Tuning a nanobody against a clostridial Se/S carrier-like protein

An arginine stands out on one strand of the target, beside a helical surface of glutamates and small hydrophobic residues. The target is a putative Se/S carrier protein-like domain-containing protein from Clostridia, and the binder is a nanobody.

Target sequence: MAEIYDYYVLFPNHQEGLRLHRKLKEAQVKCSISPTPREASSFCGISLLVSEENVAQVEKILAGSNIKTGGIVRIQRKTAVWNKTC

Starting nanobody: EVQLVESGGGVVQPGGSLRLSCAASGFTGEIRYMYWYRQAAGIERELIARISDSGSTYYVDSVKGRFTISRDNSENTMYLQMNSLRAEDTGLYYCAALILNSDTNRLRFYWGQGTLVTVSS

Predicted complex (target, then binder):
Amino acid sequence: MAEIYDYYVLFPNHQEGLRLHRKLKEAQVKCSISPTPREASSFCGISLLVSEENVAQVEKILAGSNIKTGGIVRIQRKTAVWNKTC
Amino acid sequence: EVQLVESGGGVVQPGGSLRLSCAASGFTGEIRYMYWYRQAAGIERELIARISDSGSTYYVDSVKGRFTISRDNSENTMYLQMNSLRAEDTGLYYCAALILNSDTNRLRFYWGQGTLVTVSS
């Protein structure tokens, strides 16, 4: 059975999410702003959707910055439920 | 506690070979990717090779044909075979791993301590 997973970078607040989004765009790392899945409801309602293969580049960019994140979570696409906006 | 322990670094003459190892322990879940990074003096760490849990590999152009990444799933160990070494290959070599905790669905990126490779006459 083919299962599809999405990968989300989580944030403590909207500002940190926008800061990382800008840096990823500048580095040409494919990402999109996404509502945070409810499985991660303790974080800001804005997250970044990234591919698993790009996580290493995301981590490299984070290591060179002071941007705070809540880590990266894997969510099966058919079970995703959207979180509240922070 | 997750540990990545590199070994196999040393001093070698140009044209020589080294084999680096990275042993992973203390994790729960699945190692999705393992990586080798290289850091030369005054330069940011750069990815040089990656291997997935299915065995798919990636190499940067500067090492293609000279370096081979592999992994032994039974021992949770990754290797980097480095042939035809050049002076510009000198640097600190880091193992890294992306590990999925299947209980929480959280991915975490972990670094090793690094092993020094010096290519000089």
């Amino acid at each position: 059975m083919a299962e599809i997973y999405d990968y989300y970078v989580l944030f403590p607040n909207h500002q940190e999410g926008l800061r990382l989004h800008r840096k990823l765009k500048e580095a040409q790392v494919k990402c999109s702003i996404s509502p945070t899945p409810r499985e991660a409801s303790s974080f800001c309602g804005i997250s970044l959707l990234v591919s698993e293969e790009n996580v290493a580049q995301v981590e490299k960019i984070l290591a060179g910055s002071n941007i705070k994140t809540g880590g990266i979570v894997r969510i099966q696409r058919k079970t995703a439920v959207w979180n509240k906006t922070c | 506690e997750v540990q990545l322990v590199e070994s196999g670094g040393g001093v070698v003459q140009p044209g020589g070979s080294l084999r680096l190892s990275c042993a992973a322990s203390g994790f729960t879940g699945e190692i999705r990717y393992m990586y080798w990074y290289r850091q030369a003096a005054g330069i940011e760490r750069e990815l040089i090779a990656r291997i997935s849990d299915s065995g798919s590999t990636y190499y940067v152009d500067s090492v293609k044909g000279r370096f081979t990444i592999s992994r032994d799933n039974s021992e949770n160990t990754m290797y980097l075979q480095m042939n035809s070494l050049r002076a510009e290959d000198t640097g600190l070599y880091y193992c890294a791993a992306l590990i999925l905790n299947s209980d929480t669905n959280r991915l975490r990126f972990y670094w090793g301590q690094g092993t020094l490779v010096t290519v000089s006459s």

Numbering runs sequentially along each chain, without an antibody scheme. At the start, the binder's CDR3 lies along that arginine, target R74, and reaches the helical surface, where CDR1 also sits. All structures and binding outcomes here are computed predictions, not measurements. Each step makes substitutions in the working design, the best binder so far, which changes only when they are kept.

1. What do R to Y at position 106 and F to H at position 109 do to predicted affinity? Result: They reduce it sharply. In the working design, R106 hydrogen-bonds to the backbone of target G70 and rests on V73, while binder F109 covers target A56 and E59. The variant has no reliable placement, and either substitution could be responsible.

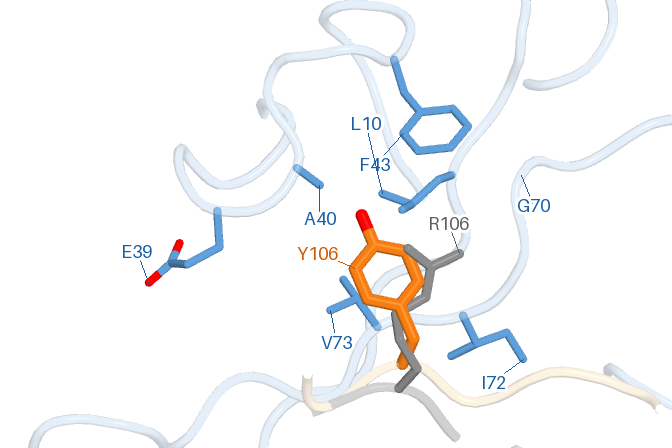
R to Y at position 106 is shown near target G70, I72 and V73, with the old side chain gray, the new one orange and target residues blue. Dashes in these pictures mark polar contacts in a single prediction; the discussion ignores those that don't recur across predictions.

2. Is modelled binding preserved with Y to H at position 33 and R to G at position 106? Result: No, it is greatly reduced. Binder Y33 normally leans on target E52, and R106 on target V73. Glycine removes a side chain and may loosen CDR3, but its effect cannot be separated from the histidine's.

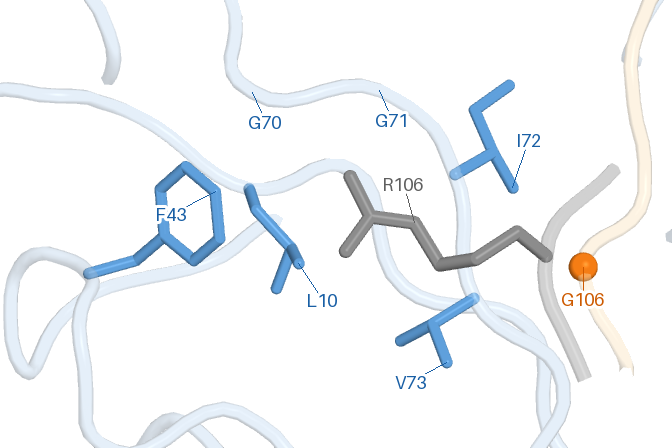
R to G at position 106 is overlaid on the earlier pose, near target G70 and V73.

3. Do Y to W at position 35 and L to P at position 98 enhance predicted binding? Result: No, they reduce it severely. Binder Y35 and L98 cover target A56 and V55, respectively. Tryptophan may crowd this patch, or proline may distort CDR3; no dependable complex emerges to tell us which.

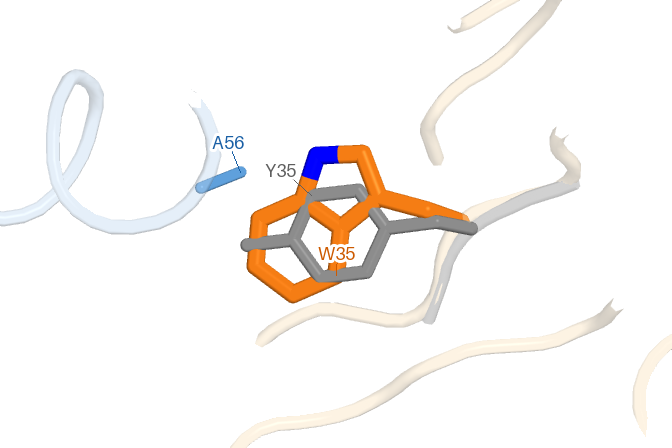
Y to W at position 35 is overlaid on the earlier pose, beside target A56.

4. Are R to H at position 32 and L to S at position 98 expected to increase affinity? Result: No; a large decrease is expected. Binder R32 forms a salt bridge with target E52, which a shorter, mostly neutral histidine would struggle to keep. Serine also offers little hydrophobic surface to target V55, so both losses may matter.

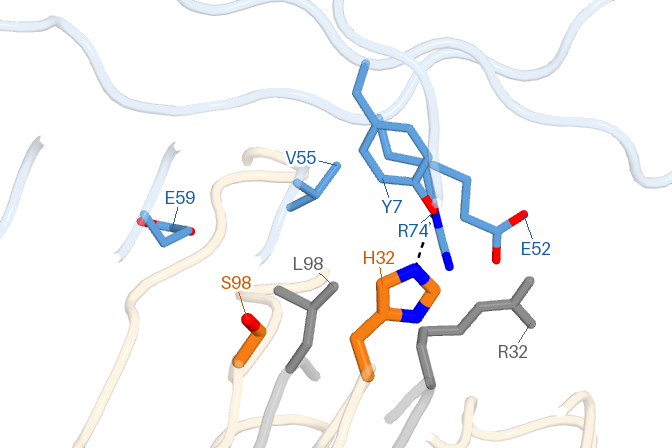
R to H at position 32 and L to S at position 98 appear with target E52 and V55.

5. Would L to Q at position 100 with L to Y at position 107 make predicted binding weaker, or stronger? Result: Much weaker, most likely. Both leucines lie against target R74, and binder L107 also touches target Y7 and pairs backbones with I72. A polar glutamine or a bulky tyrosine could upset this close fit.

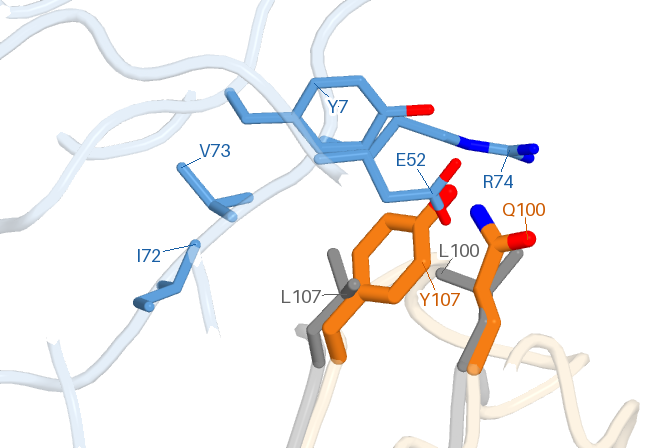
L to Q at position 100 and L to Y at position 107 are overlaid on the earlier pose, near target Y7, I72 and R74.

6. Does Y to L at position 35 render the binder less effective in the model? Result: Yes, far less effective. The tyrosine sits against target A56, and with leucine the binder finds no convincing position. Since this substitution comes alone, it suggests that hydrophobicity is not enough here and that tyrosine's reach, ring or hydroxyl matters.

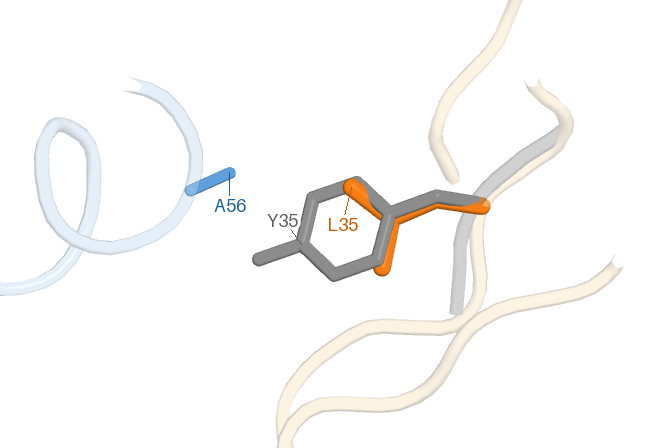
Y to L at position 35 is overlaid on the earlier pose, beside target A56.

7. What does F to H at position 109, by itself, do to predicted affinity? Result: It reduces it steeply. Phenylalanine lies across target A56 and E59, and the smaller, more polar histidine probably covers them poorly. This substitution could account for step 1, leaving the effect of that step's tyrosine unknown.

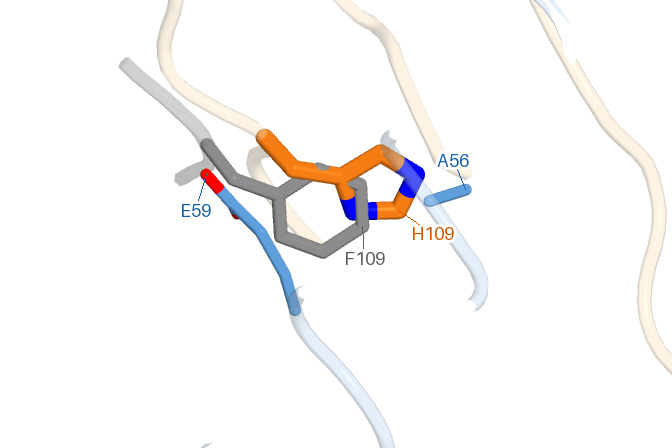
F to H at position 109 appears with target A56 and E59.

8. Is modelled binding preserved with Y to F at position 35 and L to N at position 107? Result: No, it is much reduced. Phenylalanine keeps a ring for target A56 but lacks the hydroxyl, while asparagine puts a polar group where leucine meets target Y7, I72 and R74. The second change looks harsher, though neither is isolated.

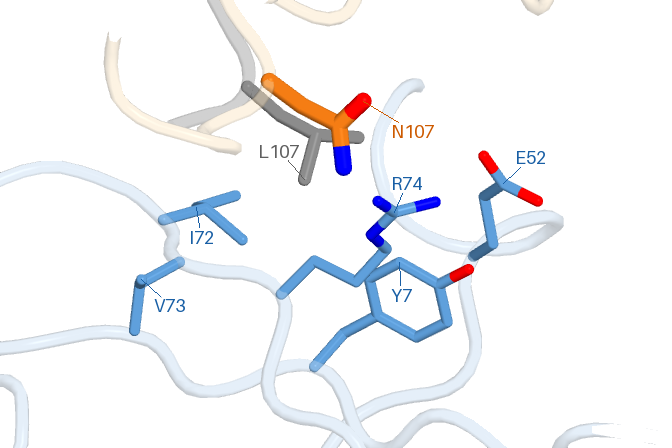
L to N at position 107 is overlaid on the earlier pose, near target Y7, I72 and R74.

9. Do R to S at position 32 and F to L at position 109 enhance predicted binding? Result: No, they reduce it greatly. Serine cannot form the salt bridge to target E52, whereas leucine still offers a nonpolar surface to target A56 and E59. The lost charge is a plausible cause, but the variant's placement is too uncertain to check.

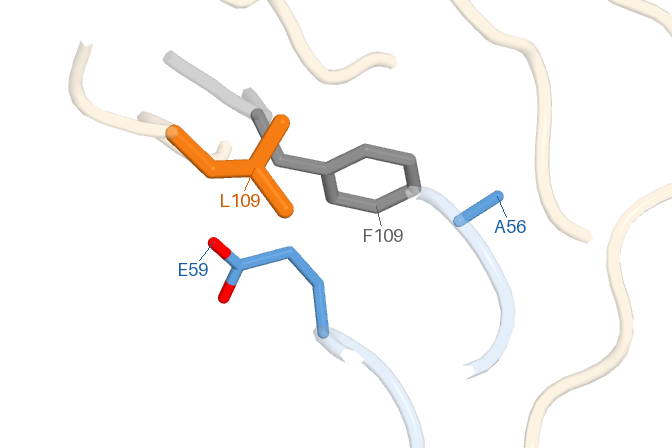
F to L at position 109 appears with target A56 and E59.

10. Is Y to K at position 58 expected to increase affinity? Result: Yes, an increase is expected. Neither residue at this CDR2 position touches the target consistently, so contacts do not explain the gain. Added positive charge might suit the site's glutamates from a distance. K58 joins the working design.

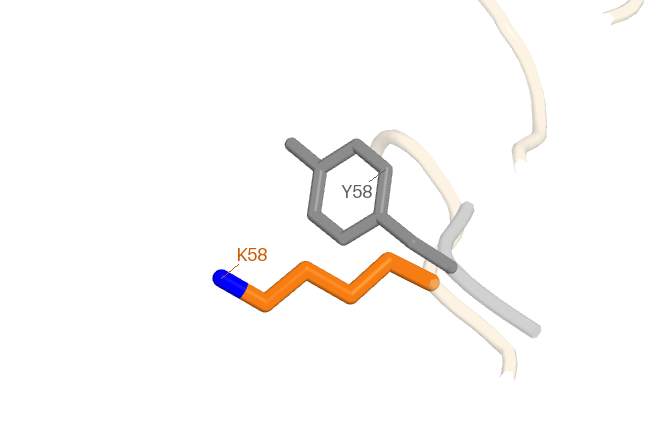
Y to K at position 58 is shown, with no target residue near enough to draw.

11. Would R to H at position 32 with N to S at position 105 make predicted binding weaker, or stronger? Result: Far weaker, most likely. Histidine again threatens the salt bridge to target E52. Binder N105 rests against target R74 and hydrogen-bonds to it, partly backbone to backbone, and the shorter serine may keep only some of this.

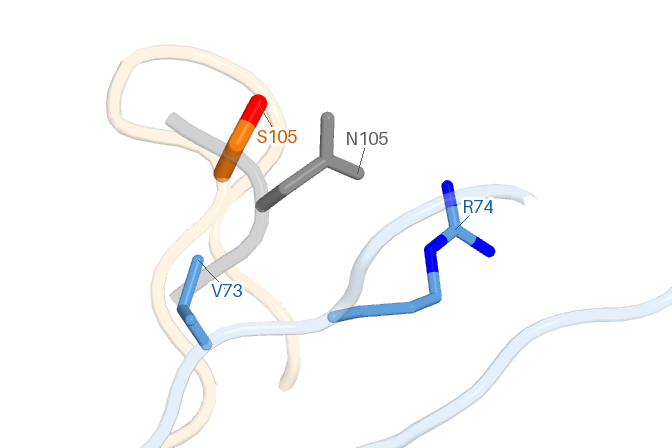
N to S at position 105 is overlaid on the earlier pose, near target V73 and R74.

12. Do L to G at position 98 and T to M at position 104 render the binder less effective in the model? Result: Yes, much less effective. Binder T104 only grazes target V73, while binder L98 covers target V55. Stripping away that cover seems the likelier cause, although methionine may contribute.

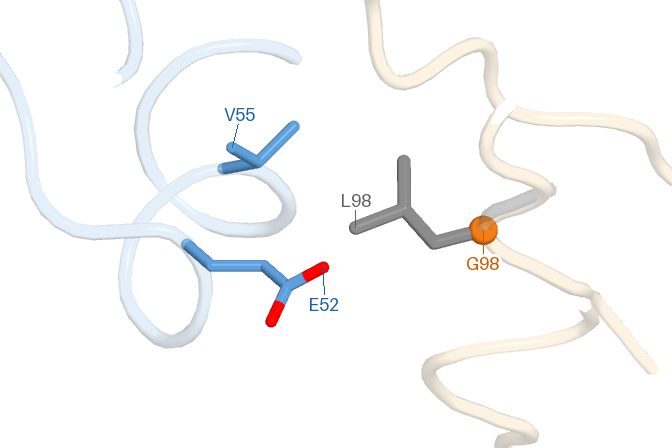
L to G at position 98 is overlaid on the earlier pose, near target E52 and V55.

13. What do D to R at position 53 and F to L at position 109 do to predicted affinity? Result: They raise it. Leucine takes over the contacts with target A56 and E59. Binder R45 gains a backbone hydrogen bond to target K60, while binder L107 stops packing against target I72. Position 53 makes no lasting contact either way, though reversing its charge may suit the acidic site. The credit cannot be divided, and both substitutions are kept.

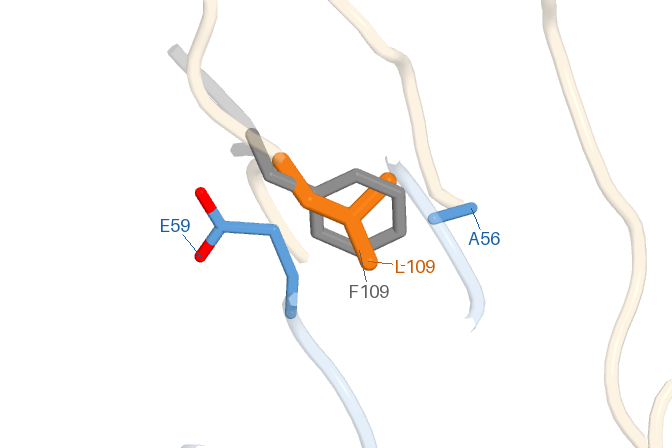
F to L at position 109 is drawn beside target A56 and E59.

14. Is modelled binding preserved with L to I at position 98? Result: Preserved and improved. Isoleucine, which branches closer to the backbone, touches target A56 as well as V55. Binder L109 gains a backbone hydrogen bond to target E59, and framework W111 settles against target K60 as binder R45 loses its bond there. The new shape seems to seat the binder better on the helix, and I98 is carried forward.

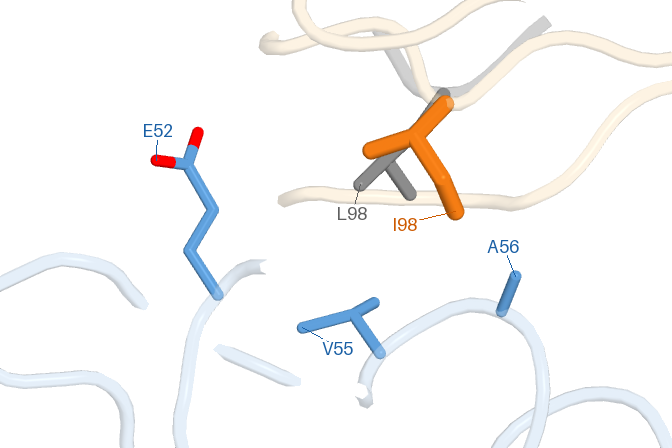
L to I at position 98 appears with target E52, V55 and A56.

15. Does N to Y at position 105 enhance predicted binding? Result: No, it reduces it drastically. The asparagine pairs backbones with target R74, but the variant docks differently, with its tyrosine against target K84. Perhaps the large ring does not fit the loop shape that the pairing needs.

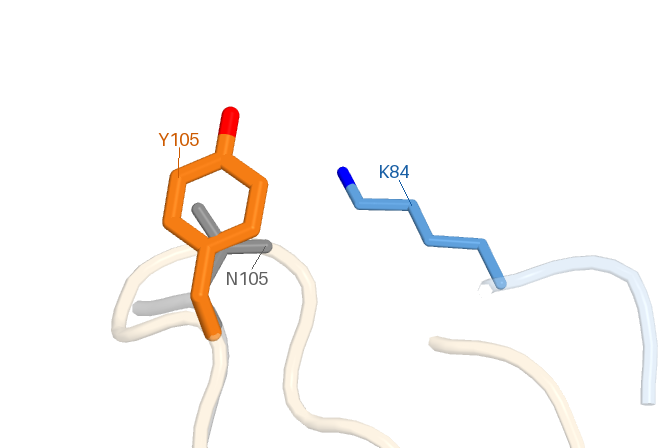
N to Y at position 105 is shown near target K84, with the old binder overlaid on the new pose.

16. Is L to I at position 109 expected to increase affinity? Result: No; a decrease is expected. Isoleucine still touches target A56 and E59 but loses the backbone hydrogen bond to E59, and binder Y37 and W111 leave target K60. Renewed contacts from binder R45 to target K60 and from binder N105 to target R74 apparently do not compensate. The branching that helps at position 98 seems to hinder here.

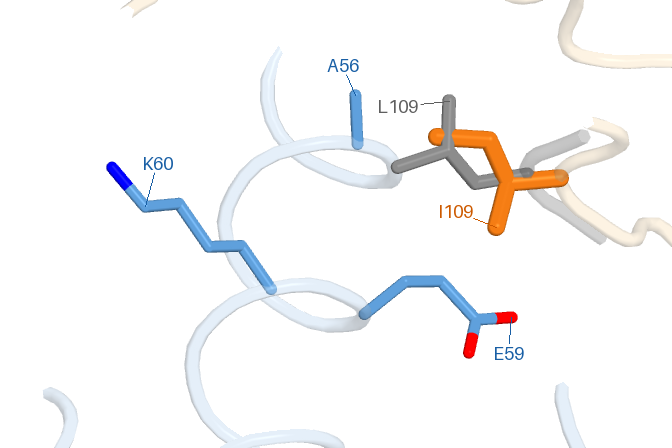
L to I at position 109 appears with target A56, E59 and K60.

17. Would R to G at position 32 with L to V at position 100 make predicted binding weaker, or stronger? Result: Weaker, most likely. Glycine gives up the salt bridge and scarcely reaches target E52, though it also removes a positive charge near target R74. Valine keeps touching R74, which gains a salt bridge from binder E30 and packing from binder N105, while binder L107 again lies against target I72. These gains may cushion the loss.

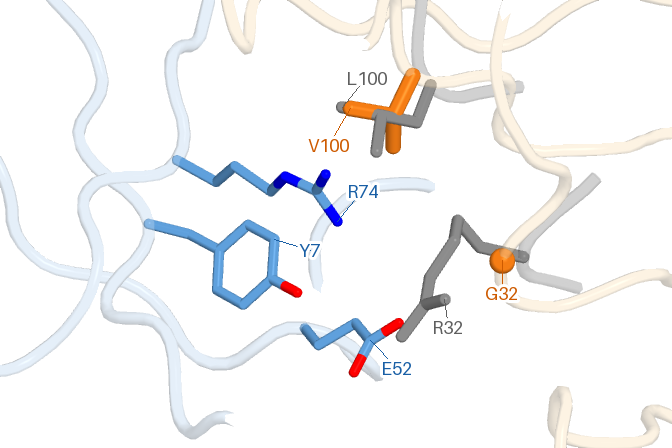
R to G at position 32 and L to V at position 100 appear with target Y7, E52 and R74.

18. Does L to Y at position 109 render the binder less effective in the model? Result: Yes, far less effective. Leucine fits against target A56 and E59, whereas tyrosine yields no trustworthy complex. Because phenylalanine is accommodated in earlier designs, the hydroxyl's polarity or added length may be more to blame than the ring.

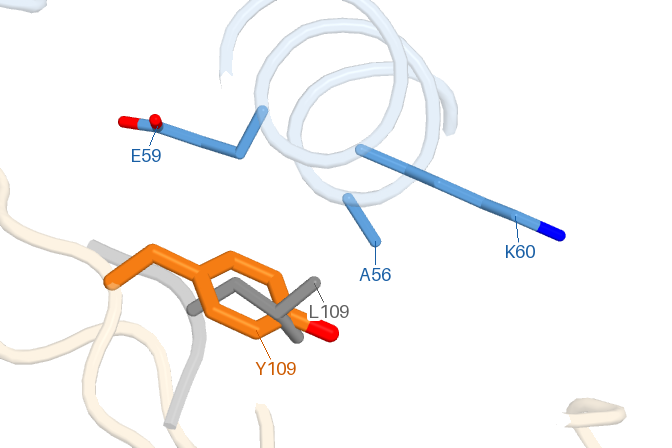
L to Y at position 109 appears with target A56, E59 and K60.

The best design overall is the working design from step 14, predicted to bind far better than the start. It carries D to R at position 53, Y to K at position 58, L to I at position 98 and F to L at position 109.

Final nanobody: EVQLVESGGGVVQPGGSLRLSCAASGFTGEIRYMYWYRQAAGIERELIARISRSGSTKYVDSVKGRFTISRDNSENTMYLQMNSLRAEDTGLYYCAAIILNSDTNRLRLYWGQGTLVTVSS

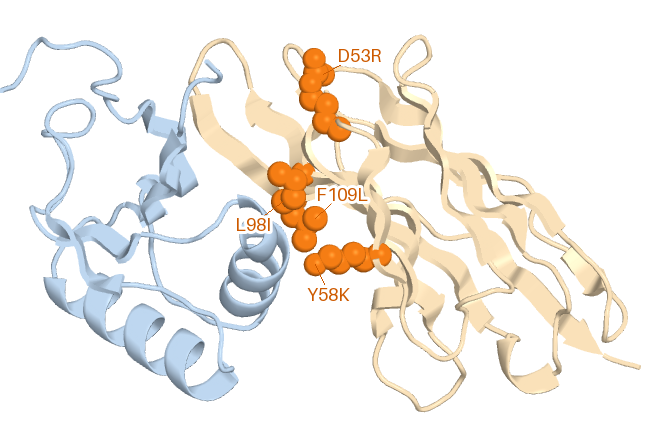
The final complex shows the target in pale blue and the binder in pale orange, with side chains that differ from the start as orange spheres.

Along the target's strand, the predictions favor a CDR3 that pairs backbones, binder N105 with target R74 and binder L107 with target I72. Binder leucines 100 and 107 flank R74, and binder R106 reaches target G70 and V73, although these three are only ever changed alongside other positions.

On the helical surface, they favor tyrosine at binder position 35, isoleucine at 98 and leucine at 109 over target V55, A56 and E59, with framework Y37 and W111 against target K60. Binder R32 and R50 form salt bridges with target E52 and E53, respectively, and binder Y33 lies against both glutamates. Positive residues at binder positions 53 and 58 accompany gains without steady contact.

The predictions disfavor polar rings or isoleucine at binder position 109, leucine at 35 and tyrosine at 105. Less certainly, since the evidence comes from paired substitutions, they also disfavor losing the arginine at 32 or putting glycine, serine or proline at 98.